# Shaping a minibinder against a Fido domain

Let's begin with the surface our binder covers. It belongs to a Fido domain-containing protein from Bacillota, and it is mostly helical, with a loop contributing exposed backbone. Nonpolar side chains lie among arginines and lysines, whose long stems offer packing surface and whose tips carry positive charge.

Here is the target: MIWVTVEDVIAVHSRIIKASGGLDGIRDRNSLEAAVNAPLQTFAGFDLFETDLAKIARIGFGLASNHAFLDGNKRIGAMMTQLLLKWNGYVLELKPGELADMFISIANGSAGEHELQAWIIQHLKDFSD

And here is our 63-residue starting binder: MKLAILLEIADDKLDKLNKKLEKKYGINPDDEDPEEFESFIKGYVDILSENQKEFEKILKKLQ

Co-folded model of the target and the binder:
């Protein structure tokens, strides 16, 4: 599957801040590294996050909720989720407001990684079976 | 570093998108504006993805 490095995420985040405003910079580098690399962890030789969508939901949740950056955590979370979905061949069908509402819920603590994964599955194009 | 290359390739298109969004939603958009948030994410994802296969080709040559 297509994935990203910590440096990739930093580069995208800096571009987001340049455009939207706010403080550029990392608040907690360990939290950033965890958000990007934890989805790839294995236990006893098996992936902890077994599917593409489980891995993508984990990084999207981690970036939006770990507060690794000074500003722009919600945007970088949503951005990386949508990029990784599209680059790995997943197409979502979303109504206006659904993406924003999902990531607002993650940022305020009312939704977790499992809710994000379920939300992704429910919005996959041609989800009916 | 590799997405830094894609961002550099897409720089002019991203700047045009940023100016378009700034004109429509203002210079300092509220982080709570759902329409602006979603337009920003969609615009960036579309621009970065339109060259995704060419970007992968470039990455393989840099190995």
């Amino acid at each position: 599957m297509i994935w990203v490095t910590v440096e990739d995420v930093i580069a995208v985040h800096s571009r987001i801040i340049k455009a939207s405003g706010g403080l550029d910079g990392i608040r907690d580098r360990n939290s950033l590294e965890a958000a990007v690399n934890a989805p790839l962890q294995t236990f006893a030789g098996f992936d902890l996050f077994e599917t593409d969508l489980a891995k993508i939901a984990r990084i999207g949740f981690g970036l939006a909720s770990n507060h690794a950056f000074l500003d722009g955590n919600k945007r970088i979370g949503a951005m990386m989720t949508q990029l990784l979905l599209k680059w790995n061949g997943y197409v979502l069908e979303l109504k206006p407001g659904e993406l924003a509402d999902m990531f607002i819920s993650i940022a305020n603590g009312s939704a977790g990684e499992h809710e994000l994964q379920a939300w992704i599955i429910q919005h996959l194009k041609d989800f009916s079976d | 570093m590799k997405l830094a290359i894609l961002l550099e390739i897409a720089d002019d298109k991203l700047d045009k998108l940023n100016k378009k969004l700034e004109k429509k939603y203002g210079i300092n958009p509220d982080d709570e504006d759902p329409e602006e948030f979603e337009s920003f994410i969609k615009g960036y994802v579309d621009i970065l993805s339109e060259n995704q296969k060419e970007f992968e080709k470039i990455l393989k040559k840099l190995q």

The structures and binding effects we discuss all come from computation, with no measurement behind them.

The binder's first helix runs along the target from Asp8 to Ala19. Its second crosses the target helix spanning Lys74 to Trp87 and reaches the stretch from Gly97 to Ala100. Each trial changes the binder and is compared with the baseline, meaning the best design so far.

## 1. D31E

With D31E, the design comes out level in the prediction. Binder Asp31, in the loop between the helices, forms a salt bridge with target Arg75. The longer glutamate keeps that bridge and also rests against target Lys74 and Arg75, to no evident benefit. We keep the starting design.

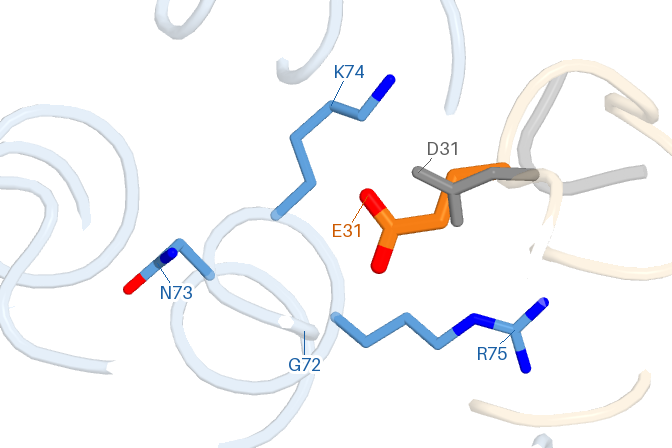
D31E near target Lys74 and Arg75, with the old side chain gray, the new one orange and target residues blue. Only one of the repeated predictions is pictured each time, with dashes for its possible hydrogen bonds; only those that persist from model to model count as bonds in the text.

## 2. E36Y

E36Y also draws level, so the baseline stands. Binder Glu36, in the second helix, pairs with target Arg75, whereas tyrosine only grazes target Ala19 and Ser20. That salt bridge appears dispensable, perhaps because binder Asp31 serves the same arginine.

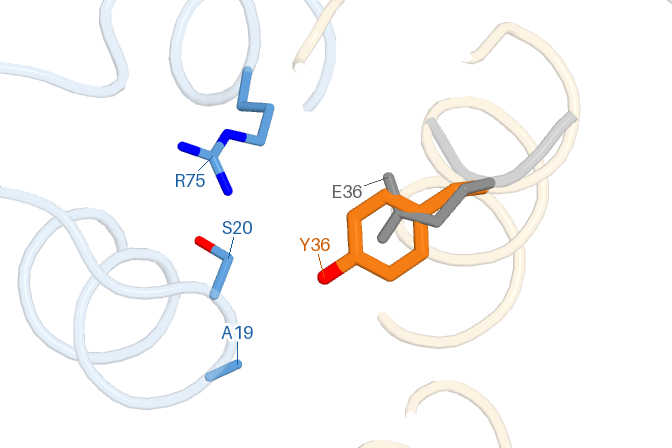
E36Y with target Ala19, Ser20 and Arg75.

## 3. A4G, F40L and S49Y

Together, A4G, F40L and S49Y come out behind in the prediction and are dropped. Binder position 4 hardly meets the target either way, though glycine generally destabilizes helices. In the second helix, Phe40 covers target Ile16, Ala19 and Met79, while leucine leans on Arg75 instead. Binder Tyr49 lies against target Lys86 and Trp87 but lacks serine's hydrogen bond to the tryptophan. Any of these could contribute.

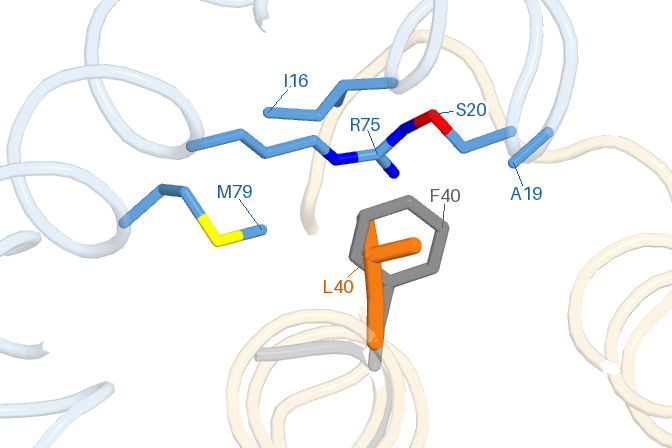
F40L among target Ile16, Ala19, Arg75 and Met79.

## 4. E38Q

The prediction puts E38Q neither ahead nor behind, and we retain glutamate. From the second helix, binder Glu38 hydrogen-bonds to the target backbone from Gly97 to Ala100. Glutamine bonds to a shifted set, gaining target Lys95 and releasing Ala100, while binder Tyr44 leaves target Arg15. This suggests that hydrogen bonding matters more here than charge.

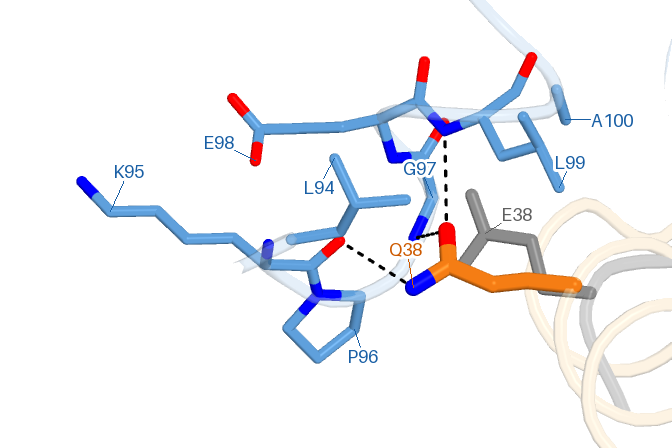
E38Q beside the target stretch from Leu94 to Ala100.

## 5. M1H, E38T and F40I

Combining M1H, E38T and F40I leaves the design behind the baseline, which stays. The binder's first residue remains marginal to the interface. Short, branched Thr38 loses the backbone bonds and finds no steady partner, and Ile40 keeps only target Ile16. New contacts elsewhere evidently don't compensate, but we cannot divide the blame among the changes.

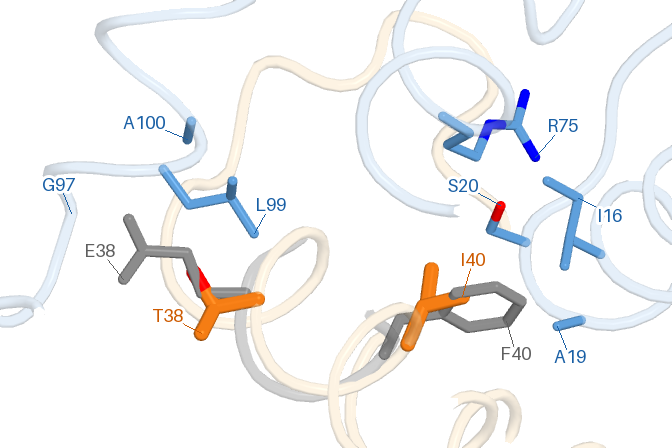
E38T and F40I with target Ile16, Ala19, Gly97, Leu99 and Ala100.

## 6. F37E

F37E comes out far behind in the prediction and is discarded. Binder Phe37, in the second helix, nestles among target Lys74, Arg75, Ala78 and Ala100. Glutamate keeps the Ala100 contact and bridges to Arg75, while binder Glu36 loses its own bridge there. Despite the positive charges nearby, this spot seems to want nonpolar bulk.

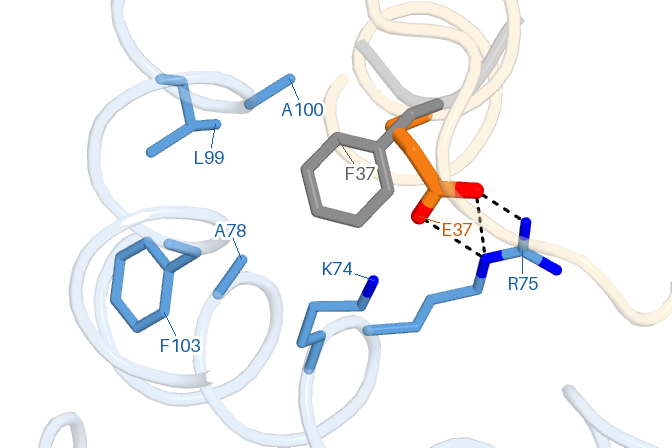
F37E among target Lys74, Arg75, Ala78 and Ala100.

## 7. F37L

F37L falls behind as well, though less steeply, so phenylalanine stays. Leucine still reaches target Arg75 and Ala100 but misses Lys74 and Ala78. Being nonpolar apparently does part of the job, while a broad, flat ring covers more of the site.

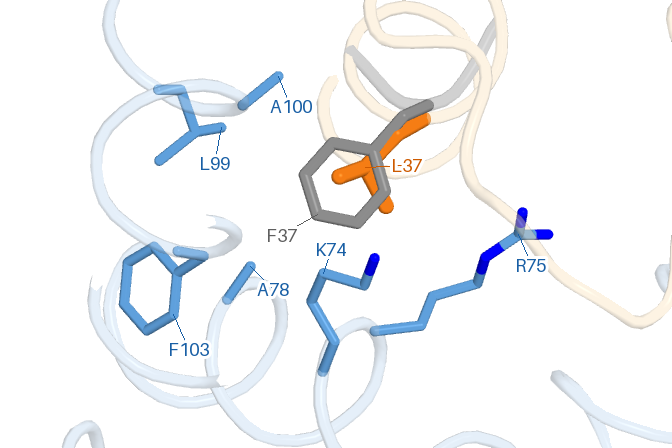
F37L with target Lys74, Arg75, Ala78 and Ala100.

## 8. I41H

With I41H, we land behind the baseline and keep isoleucine. Binder Ile41, in the second helix, sits among target Arg75, Ala78, Met79, Gln82 and Leu99. Histidine retains all but Gln82 and adds a hydrogen bond to the Arg75 backbone, while binder Ser49 loses its bond to target Trp87. Enclosing a polar ring may cost more than the new bond repays.

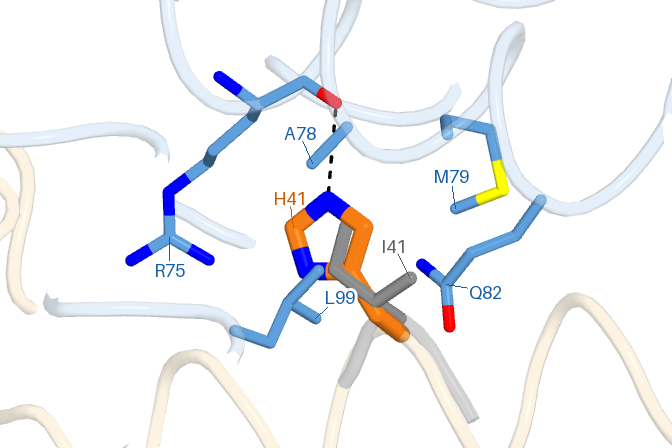
I41H among target Arg75, Ala78, Met79, Gln82 and Leu99.

## 9. F37A

The prediction places F37A far behind, and we set it aside. Alanine's methyl group merely brushes target Arg75, leaving the ring's other partners untouched. Alongside leucine and glutamate, this suggests that binder position 37 needs both size and nonpolar character.

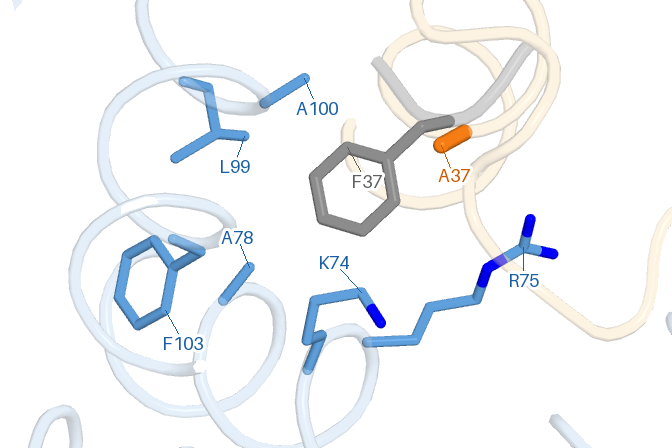
F37A facing target Lys74, Arg75, Ala78 and Ala100.

## 10. Y44I

Y44I comes out behind, so tyrosine remains. From the second helix, binder Tyr44 spans target Arg15 and Met79, whereas isoleucine reaches only Met79. The lost arginine contact is an incomplete explanation, since it also vanishes with E38Q at no evident cost. The ring's shape may matter too.

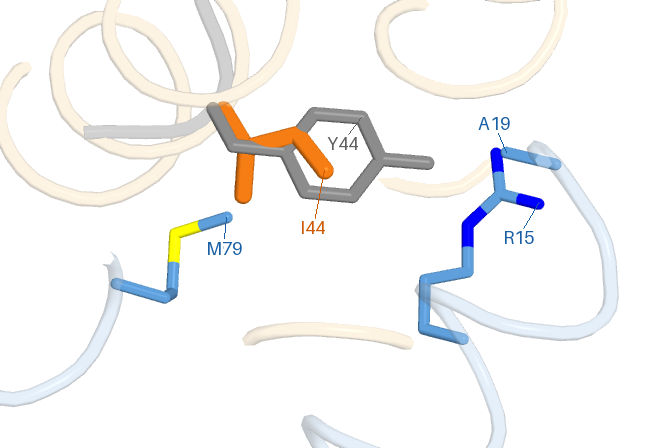
Y44I with target Arg15, Ala19 and Met79.

## 11. D31E, E38D and Q52K

Together, D31E, E38D and Q52K come out ahead in the prediction, and all enter the baseline. Binder Glu31 now has no steady partner. Asp38 keeps the hydrogen bonds to the target backbone from Gly97 to Ala100, and Lys52, farther along the second helix, rests on target Trp87 as glutamine does. Binder Glu35 gains contact with target Pro96, while binder Tyr44 leaves target Arg15.

Aspartate may hold the same bonds with less flexibility to surrender. But only D31E has been tried alone, with a level result, so credit belongs to the combination.

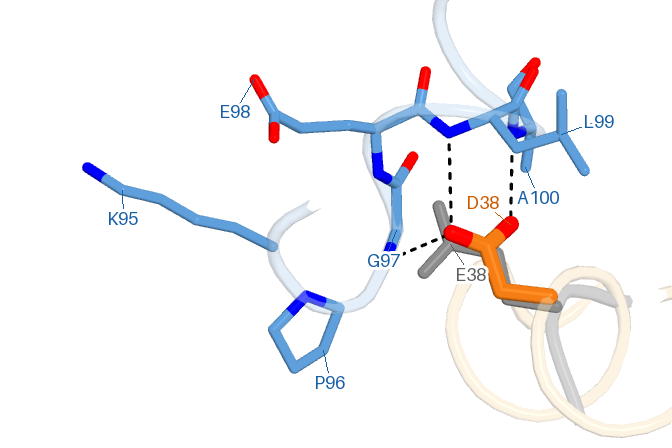
E38D beside the target stretch from Lys95 to Ala100.

## 12. V45W

V45W ends up far behind this new baseline and is dropped. Binder Val45, in the second helix, fits against target Gln82, Leu83 and Lys86. Tryptophan keeps those partners and even bonds to the Gln82 backbone. Yet contacts shift elsewhere: binder Glu35 leaves target Pro96, and binder Asp11 and Asp38 lose backbone-mediated bonds to target Arg15 and Glu98, respectively. The bulky ring plausibly disturbs how the whole binder sits.

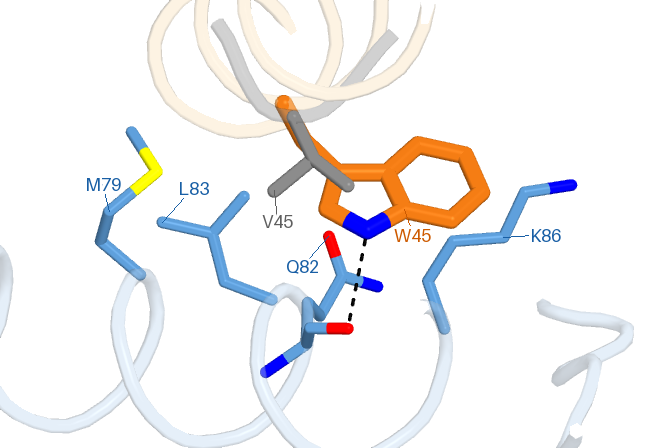
V45W with target Met79, Gln82, Leu83 and Lys86.

## 13. F37I, D38E and V45I

Making F37I, D38E and V45I at once puts the design far behind in the prediction, and none is kept. Binder Ile37 only skims target Arg75. Glu38 preserves most of the backbone bonding, and Ile45 trades target Lys86 for Met79. Earlier trials make the missing phenylalanine a likely cause, although this one doesn't isolate it.

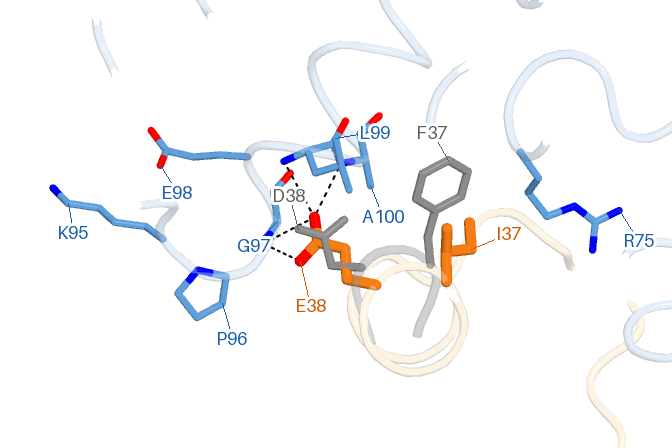
D38E and F37I with target Arg75 and Lys95 through Ala100.

## 14. N18Q

N18Q comes out ahead in the prediction and joins the baseline. In the first helix, binder Asn18 rests against target Ala19. Glutamine, one carbon longer, also hydrogen-bonds to that residue's backbone. Meanwhile, binder Asp11 gains a salt bridge to target Lys18, and binder Tyr44 returns to target Arg15, bonding to its backbone. The extra reach seems to settle this side of the interface.

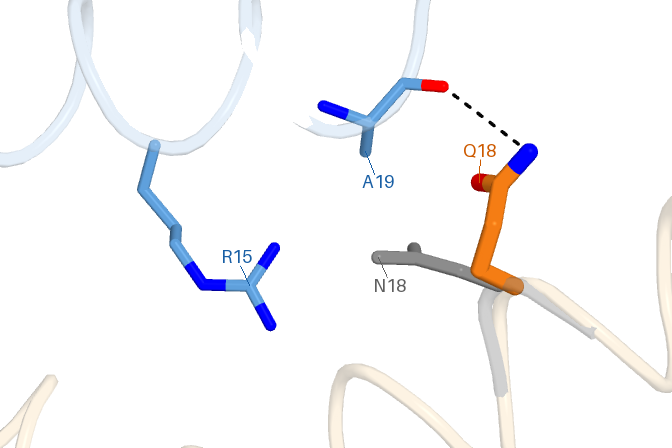
N18Q beside target Arg15 and Ala19.

## 15. D11E, Q18L and I41D

With D11E, Q18L and I41D, the design falls far behind, and the baseline holds. The binder cannot be placed reliably on the target, so we have no new contacts to read. Chemically, leucine cannot make glutamine's side-chain hydrogen bond, and aspartate would put charge into the largely nonpolar surroundings of binder Ile41. Both are possible causes.

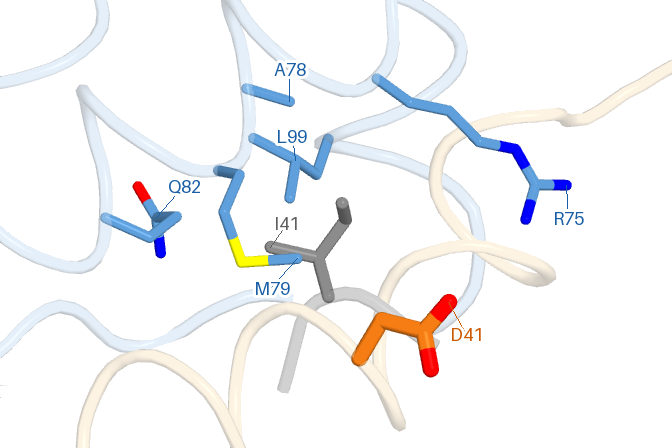
I41D, laid onto the earlier design's pose, with target Arg75, Ala78, Met79, Gln82 and Leu99.

## 16. D11E

On its own, D11E comes out level, and we keep aspartate. Binder Asp11, in the first helix, bridges to target Arg15 and Lys18, which glutamate scarcely contacts. Binder Tyr44 also loses its bond to the target Arg15 backbone. These interactions seem expendable, which points toward Q18L, I41D or the combination in the previous trial.

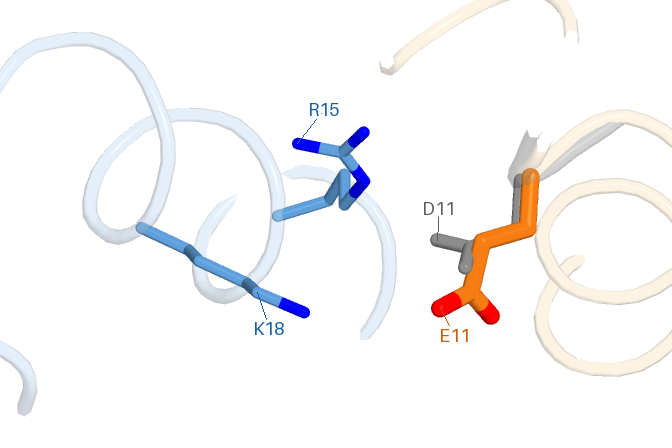
D11E with target Arg15 and Lys18.

## 17. L14M

L14M lands far behind in the prediction, so leucine stays. Both side chains lie against target Arg15 from the binder's first helix. Farther away, binder Met1 loses its contacts with target Asp8 and Trp87, while binder Leu3 gains target Leu83. These shifts don't readily explain so large a setback.

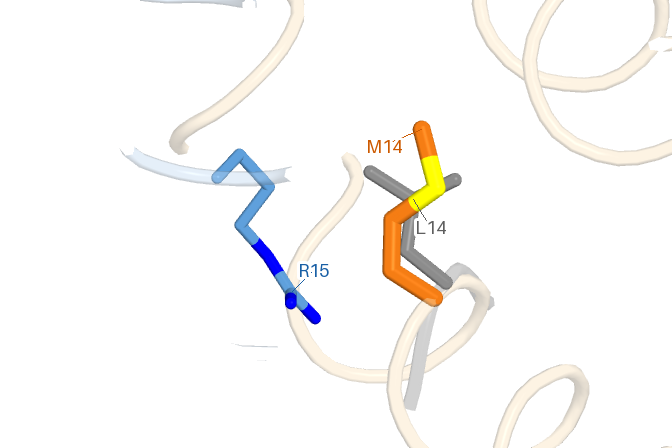
L14M beside target Arg15.

## What this target wants from a binder

The best design overall comes from trial 14 and carries N18Q, D31E, E38D and Q52K. It comes out far ahead of the start in the prediction, with a confidently modelled interface.

Here is its sequence: MKLAILLEIADDKLDKLQKKLEKKYGINPDEEDPEEFDSFIKGYVDILSENKKEFEKILKKLQ

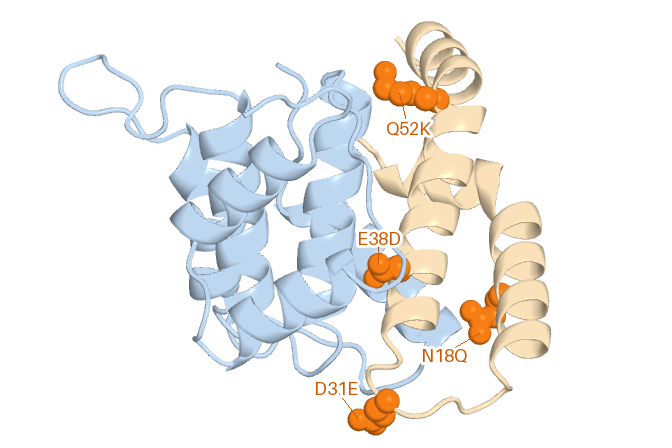
The whole final complex, with the target pale blue, the binder pale orange and side chains that differ from the start as orange spheres.

So what should we take away? The predictions favor a closely fitted nonpolar core on the binder's second helix. The clearest case is Phe37, whose ring lies against target Lys74, Arg75, Ala78 and Ala100 and outdoes every replacement tried. They also favor nonpolar isoleucine at binder position 41, aromatic tyrosine at 44 and compact valine at 45. Binder Phe40 looks useful too, though it is never changed alone.

Around that core, the predictions favor polar side chains that reach the target's backbone: glutamine at binder position 18 for target Ala19, and a hydrogen-bonding residue at 38 for the stretch around target Gly97. Aspartate fills that role in the best design, while glutamate and glutamine perform alike. Leucine is preferred over methionine at binder position 14, for unclear reasons. Individual salt bridges from binder positions 11, 31 and 36 appear more negotiable.

The changes to avoid, by these predictions, are shrinking or charging binder position 37, making 41 polar, and crowding 45 with a large ring. An extra hydrogen bond or salt bridge at those positions does not appear to repay a poorer fit.